The target is a bacterial putative zinc ribbon domain-containing protein.

Target sequence: MDKFCYSCGAPLDMPDFKGISEDYCKFCIDEQGSIKPRDEIQAVVAEWLKTWQPNLNDKTALERAASYMKAMPAWAD

Starting nanobody, numbered sequentially along the chain: QLQLQESGPGLVKPSETLSLTCTVSGGSIISRGRLWSWIRQPPGKGLEWIGHILQGETLDYNPSLENRVTISVDTSKNQFSLKLSSVTAADTAVYYCARPVFNPYLTEPLFYRGQGTLVTVSS

A model of the two together, with the target as the first chain:
Amino acid sequence: MDKFCYSCGAPLDMPDFKGISEDYCKFCIDEQGSIKPRDEIQAVVAEWLKTWQPNLNDKTALERAASYMKAMPAWAD
Amino acid sequence: QLQLQESGPGLVKPSETLSLTCTVSGGSIISRGRLWSWIRQPPGKGLEWIGHILQGETLDYNPSLENRVTISVDTSKNQFSLKLSSVTAADTAVYYCARPVFNPYLTEPLFYRGQGTLVTVSS
Repeated sequence: MDKFCYSCGAPLDMPDFKGISEDYCKFCIDEQGSIKPRDEIQAVVAEWLKTWQPNLNDKTALERAASYMKAMPAWAD
Repeated sequence: QLQLQESGPGLVKPSETLSLTCTVSGGSIISRGRLWSWIRQPPGKGLEWIGHILQGETLDYNPSLENRVTISVDTSKNQFSLKLSSVTAADTAVYYCARPVFNPYLTEPLFYRGQGTLVTVSS
């Protein structure tokens, strides 16, 4: 099984994403070691979706990113 | 370890339907937090996204293909499938099933994929 960030799904078996946390990647953890605000992470997920779907407008990208975030263990429910 | 394997006919006649199946092992296609996708690469061109599945539901299709494409899920076999109708020579490509991985640095798409299967549309 691959291991992924509980917040954003980034791969934790890759050095570029693995930080000091066992469950959260470097991107999702701030300088103080706390998880970043959900809205900040969701905005980057929306931009990531646009790299796969070049015609996706900003509003729809944010809506799809919200659906993606809800599938993550940290943001489920 | 996650493995994806494409299967299906490698030759399809114009106007017919291209049909491929992805068999996944080492992970469940309905697991929380996972996207699953079909992508293709026409000869000499870049990757083109076809569609996504999230948790075995919520499907997005590439708008340029949405009138001709269906992606379906068989949870009992841990498979997801692509049907692309009314094919022409422009649909000749290597087809991959994939698991996209979030890349917060927004560089080249990161994903796990199968070996790919060439589908040629020819009479």

All structures and binding outcomes here are computed predictions, not measurements.

## Design 1

The starting nanobody, the first incumbent, receives G33F/Y105R. Its Gly33 forms a backbone hydrogen bond with target Ala71, while Tyr105 touches target Phe17 and hydrogen-bonds to the Asp16 backbone. Bearing these mutations, the binder is predicted to bind with about unchanged strength. Phe33 meets target Phe4, Tyr6, Met72 and Pro73, and Arg105 forms a salt bridge with target Asp16 near the like-charged Lys26. Gains and losses may cancel.

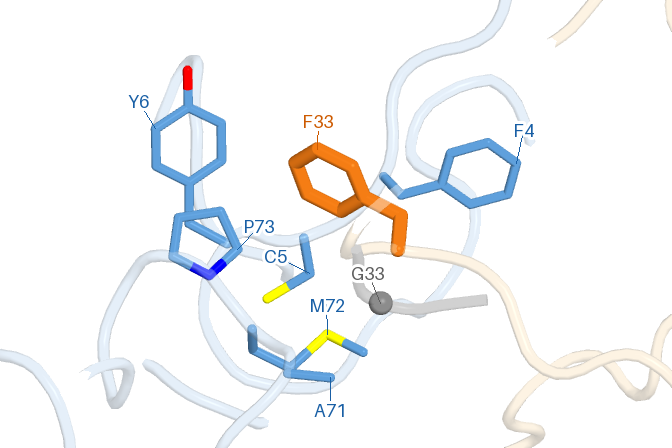
G33F, with the old residue gray, the new one orange, and target residues including Phe4, Tyr6 and Pro73 blue. Only one of the repeated predictions is pictured each time, with dashes for its possible hydrogen bonds; the description keeps to bonds found in a majority of the models.

## Design 2

G26V/D60Q alters binder Gly26, which has no stable contact, and Asp60, which forms a salt bridge with target Arg64. The change is modelled as neutral for binding. Gln60 still lies against Arg64, so the charge pair may be dispensable, or offset by new contacts elsewhere.

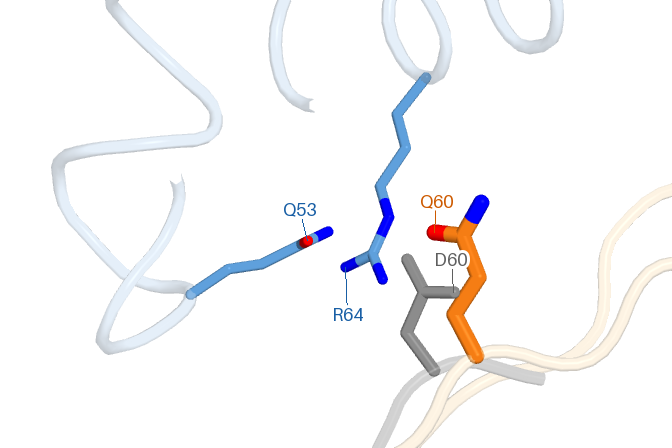
D60Q beside target Gln53 and Arg64.

## Design 3

G33F/E57R/L106G replaces binder Gly33, bonded to target Ala71; the noncontacting Glu57; and Leu106 in CDR3, which rests on target Glu47 and Trp48. The predicted effect, relative to the incumbent, is reduced binding. Phe33 reaches target Phe4, Tyr6 and Pro73, but Gly106 only grazes target Thr51 and the binder shifts. Lost leucine packing is a plausible cause.

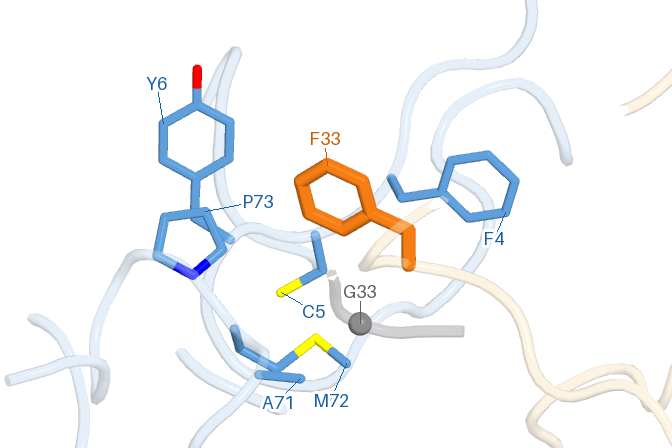
G33F among target Phe4, Tyr6, Ala71 and Pro73.

## Design 4

I30S/R34Y/L106G changes the same leucine, the noncontacting binder Ile30, and Arg34, which touches target Phe4. With these in place, the binder is expected to underperform the incumbent. Tyr34 retains the Phe4 contact, whereas Gly106 has no lasting partner, again implicating the missing leucine.

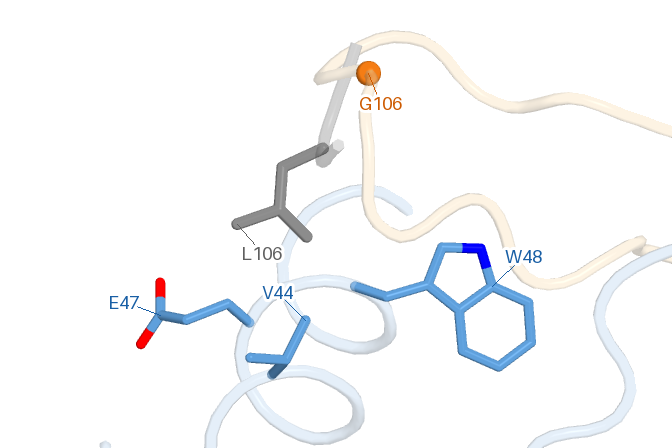
L106G opposite target Val44, Glu47 and Trp48.

## Design 5

R32S/L106G pairs removal of that leucine with replacement of binder Arg32, which contacts target Ala71. Predicted binding drops. Ser32 hydrogen-bonds to the Ala71 backbone, and Gly106 is disengaged. As in designs 3 and 4, binder Tyr105 loses its bond to target Asp16, suggesting that glycine also loosens the neighbouring loop.

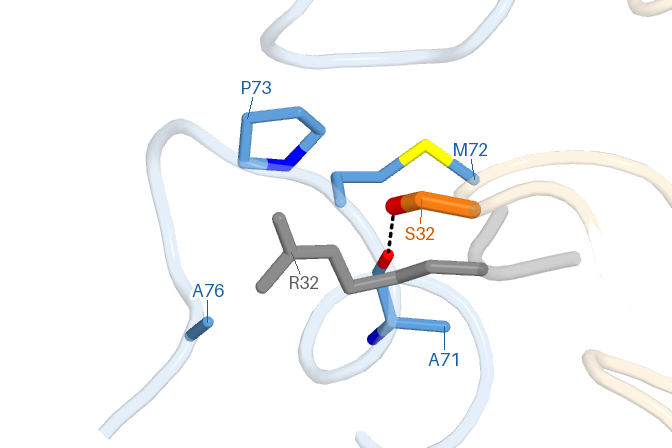
R32S near target Ala71, Met72 and Pro73.

## Design 6

H52W/R99Y alters binder His52, which contacts target Trp52, and Arg99, which brushes target Phe4. Bearing this pair, the binder has essentially unchanged computed affinity. The new tryptophan adds target Leu49, and Tyr99 only skims target Met1. The larger ring seems to fit without clear benefit.

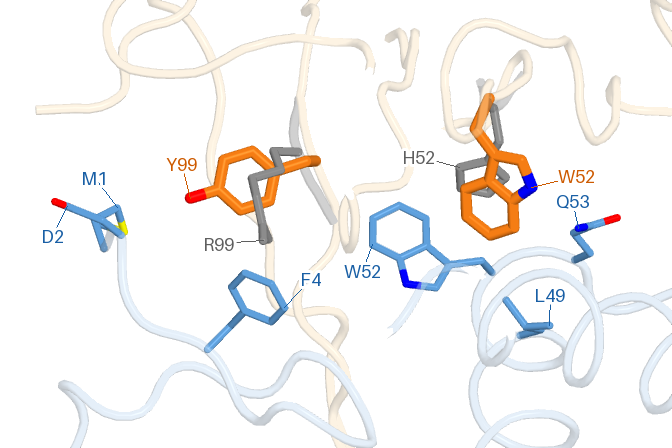
H52W/R99Y with target Met1, Phe4, Leu49 and Trp52.

## Design 7

G26F/F102W/L106S changes the noncontacting binder Gly26, Leu106 on target Glu47 and Trp48, and Phe102, nestled among target Cys8, Phe27, Val44, Val45 and Trp48. The change severely hurts predicted binding. No reliable binding arrangement emerges, so contacts cannot explain the loss. Tryptophan may overfill the pocket while serine removes nonpolar surface.

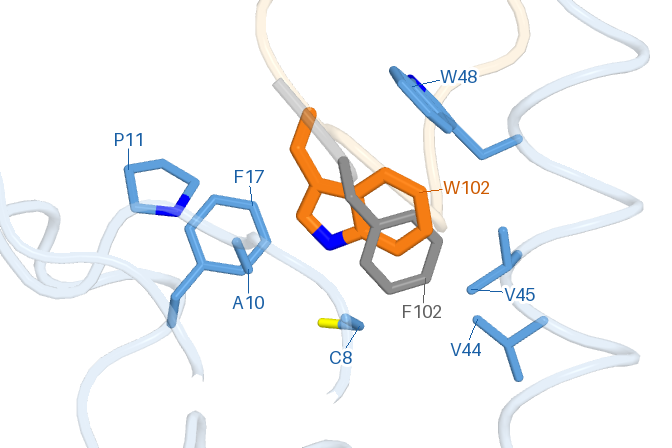
F102W with target Cys8, Val44, Val45 and Trp48.

## Design 8

T58I/P100I/Y105R replaces the noncontacting binder Thr58, Pro100 on target Trp48 and Trp52, and Tyr105 on target Asp16 and Phe17. The modelled effect is improved binding, and this design becomes the incumbent. Ile100 touches both tryptophans, Arg105 pairs with target Asp16 and contacts Phe17 and Phe27, and Ile58 remains unengaged. Since Y105R brings no net gain in design 1, a better fit of isoleucine against the tryptophans is plausible, though not isolated.

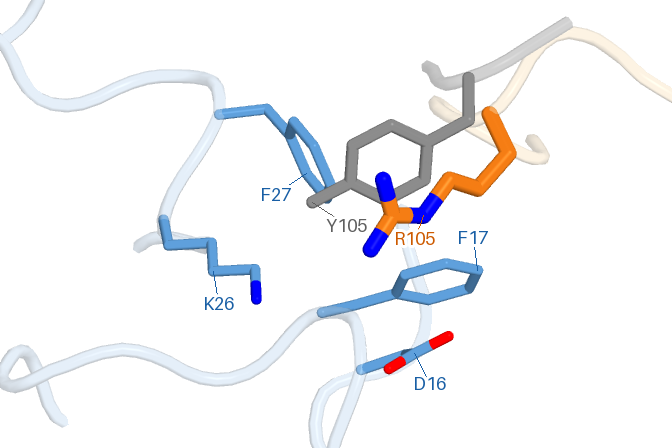
Y105R amid target Asp16, Phe17, Lys26 and Phe27.

## Design 9

R34K/L106T is made on the new incumbent, where Arg34 contacts target Phe4 and the Gly9 backbone, and Leu106 contacts target Val44, Glu47 and Trp48. With both in place, the binder is predicted to underperform the incumbent. Lys34 keeps Phe4 and forms a salt bridge with target Asp2, but Thr106 holds no stable contact. Threonine is probably too short and polar for this patch.

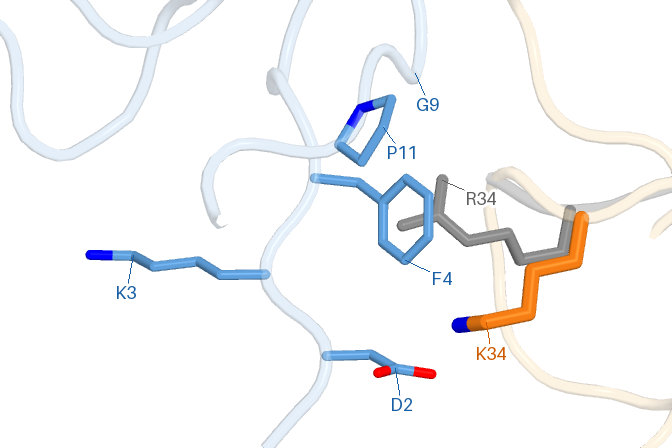
R34K near target Asp2, Phe4 and Gly9.

## Design 10

P104F/T107G changes binder Pro104, seated on target Ala10, Phe17 and Phe27, and the noncontacting Thr107. Computed binding drops sharply. Phe104 reaches target Cys8, Phe27, Val44 and Trp48, while binder Leu35 and Ile100 lose their hold on Trp48. The bulky ring, perhaps helped by the flexible glycine, appears to rearrange CDR3.

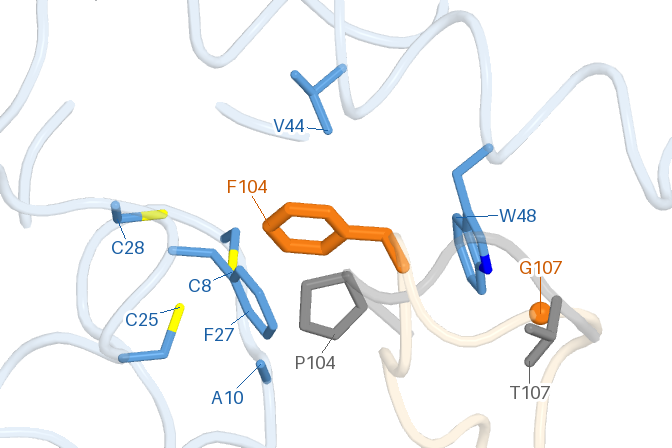
P104F/T107G with target Cys8, Phe27, Val44 and Trp48.

## Design 11

R34P/H52V replaces binder Arg34, on target Phe4 and Gly9, and binder His52, on target Trp52. Bearing these mutations, the binder is expected to bind about as strongly as the incumbent. Pro34 and Val52 keep their aromatic partners, suggesting that both positions tolerate varied side chains.

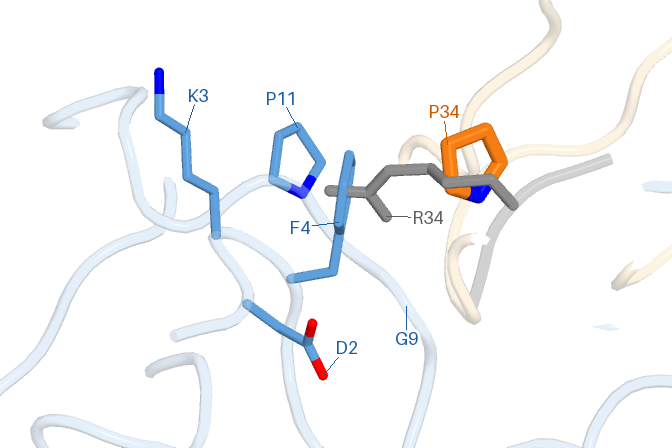
R34P beside target Asp2, Phe4 and Gly9.

## Design 12

G33F/E57R alters binder Gly33, now only skimming target Phe4, Met72 and nearby residues, and the noncontacting Glu57. The change helps predicted binding and is carried forward. Phe33 lies against target Phe4, Met72 and Pro73. Arg57 has no stable partner, although nearby binder Leu59 and Tyr61 gain contacts. Filling a nonpolar patch probably contributes, but design 1 suggests that context matters. The contrast with design 3 further implicates L106G, though the backgrounds differ.

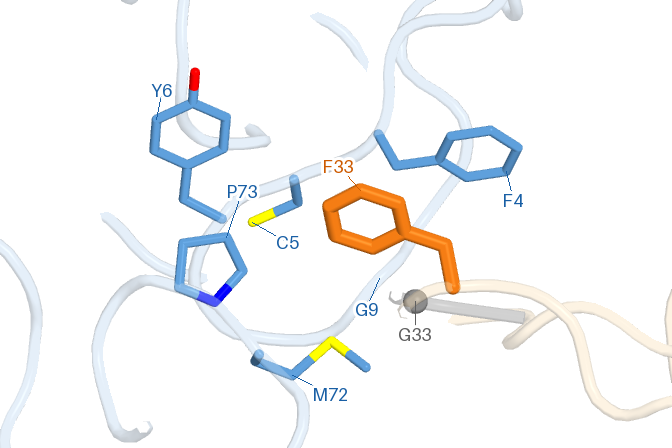
G33F with target Phe4, Gly9, Met72 and Pro73.

## Design 13

I29V/R34Y changes the noncontacting binder Ile29 and Arg34, which now touches target Phe4 and forms a salt bridge with Asp2. Relative to the incumbent, the computed effect is improved binding, and both mutations are kept. Tyr34 hydrogen-bonds to Asp2 and retains Phe4, while Val29 stays unengaged. A ring bearing a hydroxyl may suit these adjacent aromatic and acidic partners, a benefit that L106G could mask in design 4.

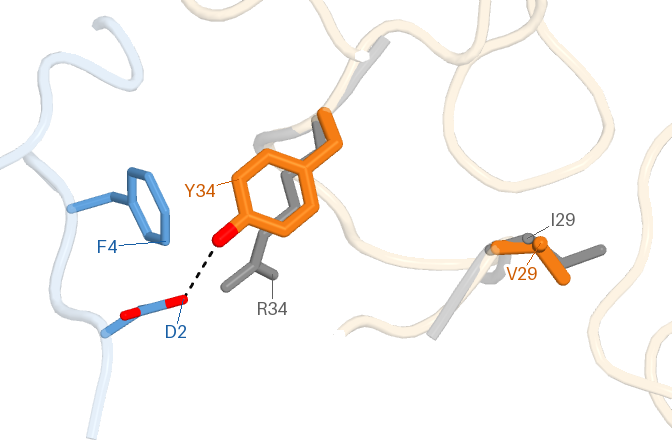
I29V/R34Y with target Asp2 and Phe4.

## Design 14

D60G/I100V/P104G trims binder Asp60, paired with target Arg64; Ile100, on target Trp48 and Trp52; and Pro104, on target Ala10, Phe17 and Phe27. Predicted binding falls steeply. Val100 keeps both tryptophans, but the glycines make only glancing contacts, and the salt bridges to target Arg64 and Asp16 disappear. Since design 2 tolerates losing the former, proline's lost packing and rigidity seem the likelier cause.

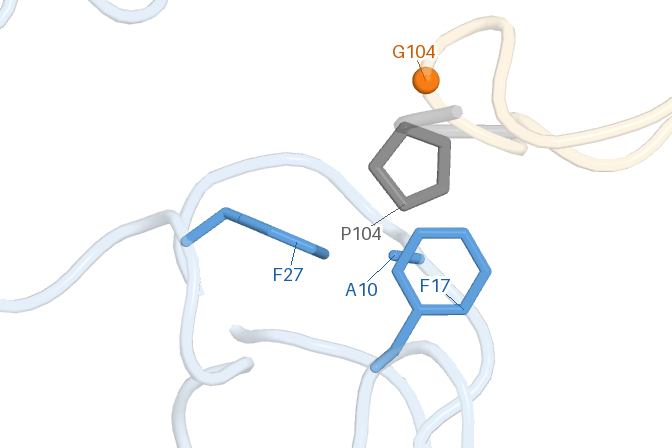
P104G facing target Ala10, Phe17 and Phe27.

## Design 15

Y34F/L54F/P104V replaces the same proline, binder Tyr34 on target Asp2 and Phe4, and binder Leu54 on target Tyr68 and Ala71. With these in place, the binder is modelled to fall far short of the incumbent. Its placement is too uncertain for contacts to explain why, although the loss of Pro104 echoes designs 10 and 14.

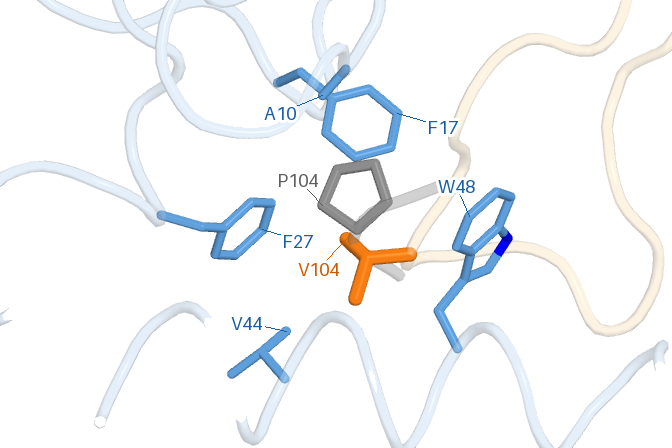
P104V with target Ala10, Phe17, Phe27 and Trp48.

## Design 16

I100P/L106G replaces binder Ile100, on target Trp48 and Trp52, and Leu106, on target Val44 and Trp48. Bearing this pair, the binder is predicted to bind far less strongly. Pro100 keeps only target Trp52, and Gly106 merely brushes target Thr51. Withdrawing both side chains from Trp48 probably undermines the hydrophobic centre of the interface.

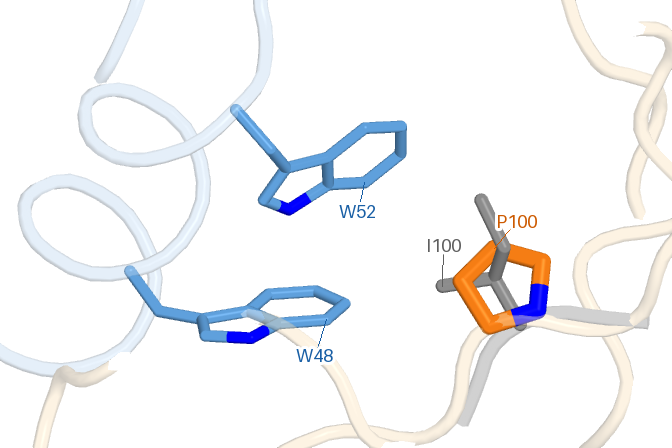
I100P beside target Trp48 and Trp52.

## Overall result

Design 13 is the best, carrying I29V/G33F/R34Y/E57R/T58I/P100I/Y105R. Its predicted binding is far better than the starting nanobody's, and its interface is modelled with confidence.

Final sequence: QLQLQESGPGLVKPSETLSLTCTVSGGSVISRFYLWSWIRQPPGKGLEWIGHILQGRILDYNPSLENRVTISVDTSKNQFSLKLSSVTAADTAVYYCARIVFNPRLTEPLFYRGQGTLVTVSS

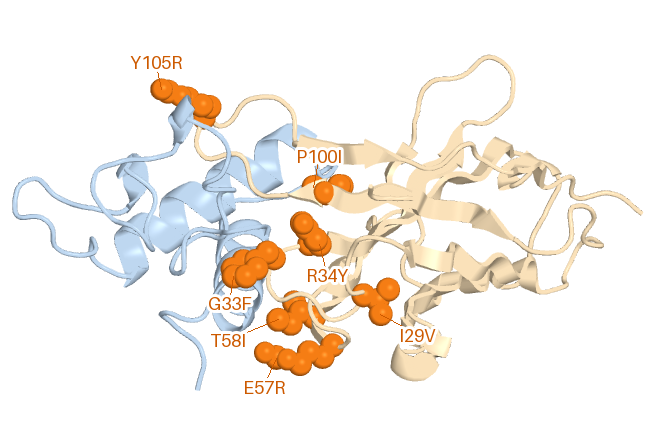
The final complex, with the target pale blue, the binder pale orange and side chains that differ from the start as orange spheres.

The predictions favor hydrophobic coverage of target Trp48 and Trp52, supplied by binder Leu35, Trp49, Ile100, Phe102, Leu106 and Pro109, with Pro104 seated against target Phe17 and Phe27. In CDR1 they favor aromatic residues: Phe33 against target Phe4, Met72 and Pro73, and Tyr34 reaching target Asp2. Binder Asp60 and Arg105 complement target Arg64 and Asp16, although neither salt bridge is shown to be essential, and binder position 52 accepts varied sizes.

Because the mutations always come in groups, individual roles remain inferences. With that limit, the predictions favor keeping the shape and nonpolar bulk of CDR3: avoid replacing Pro104, avoid small or polar residues at position 106, and be cautious about enlarging Phe102.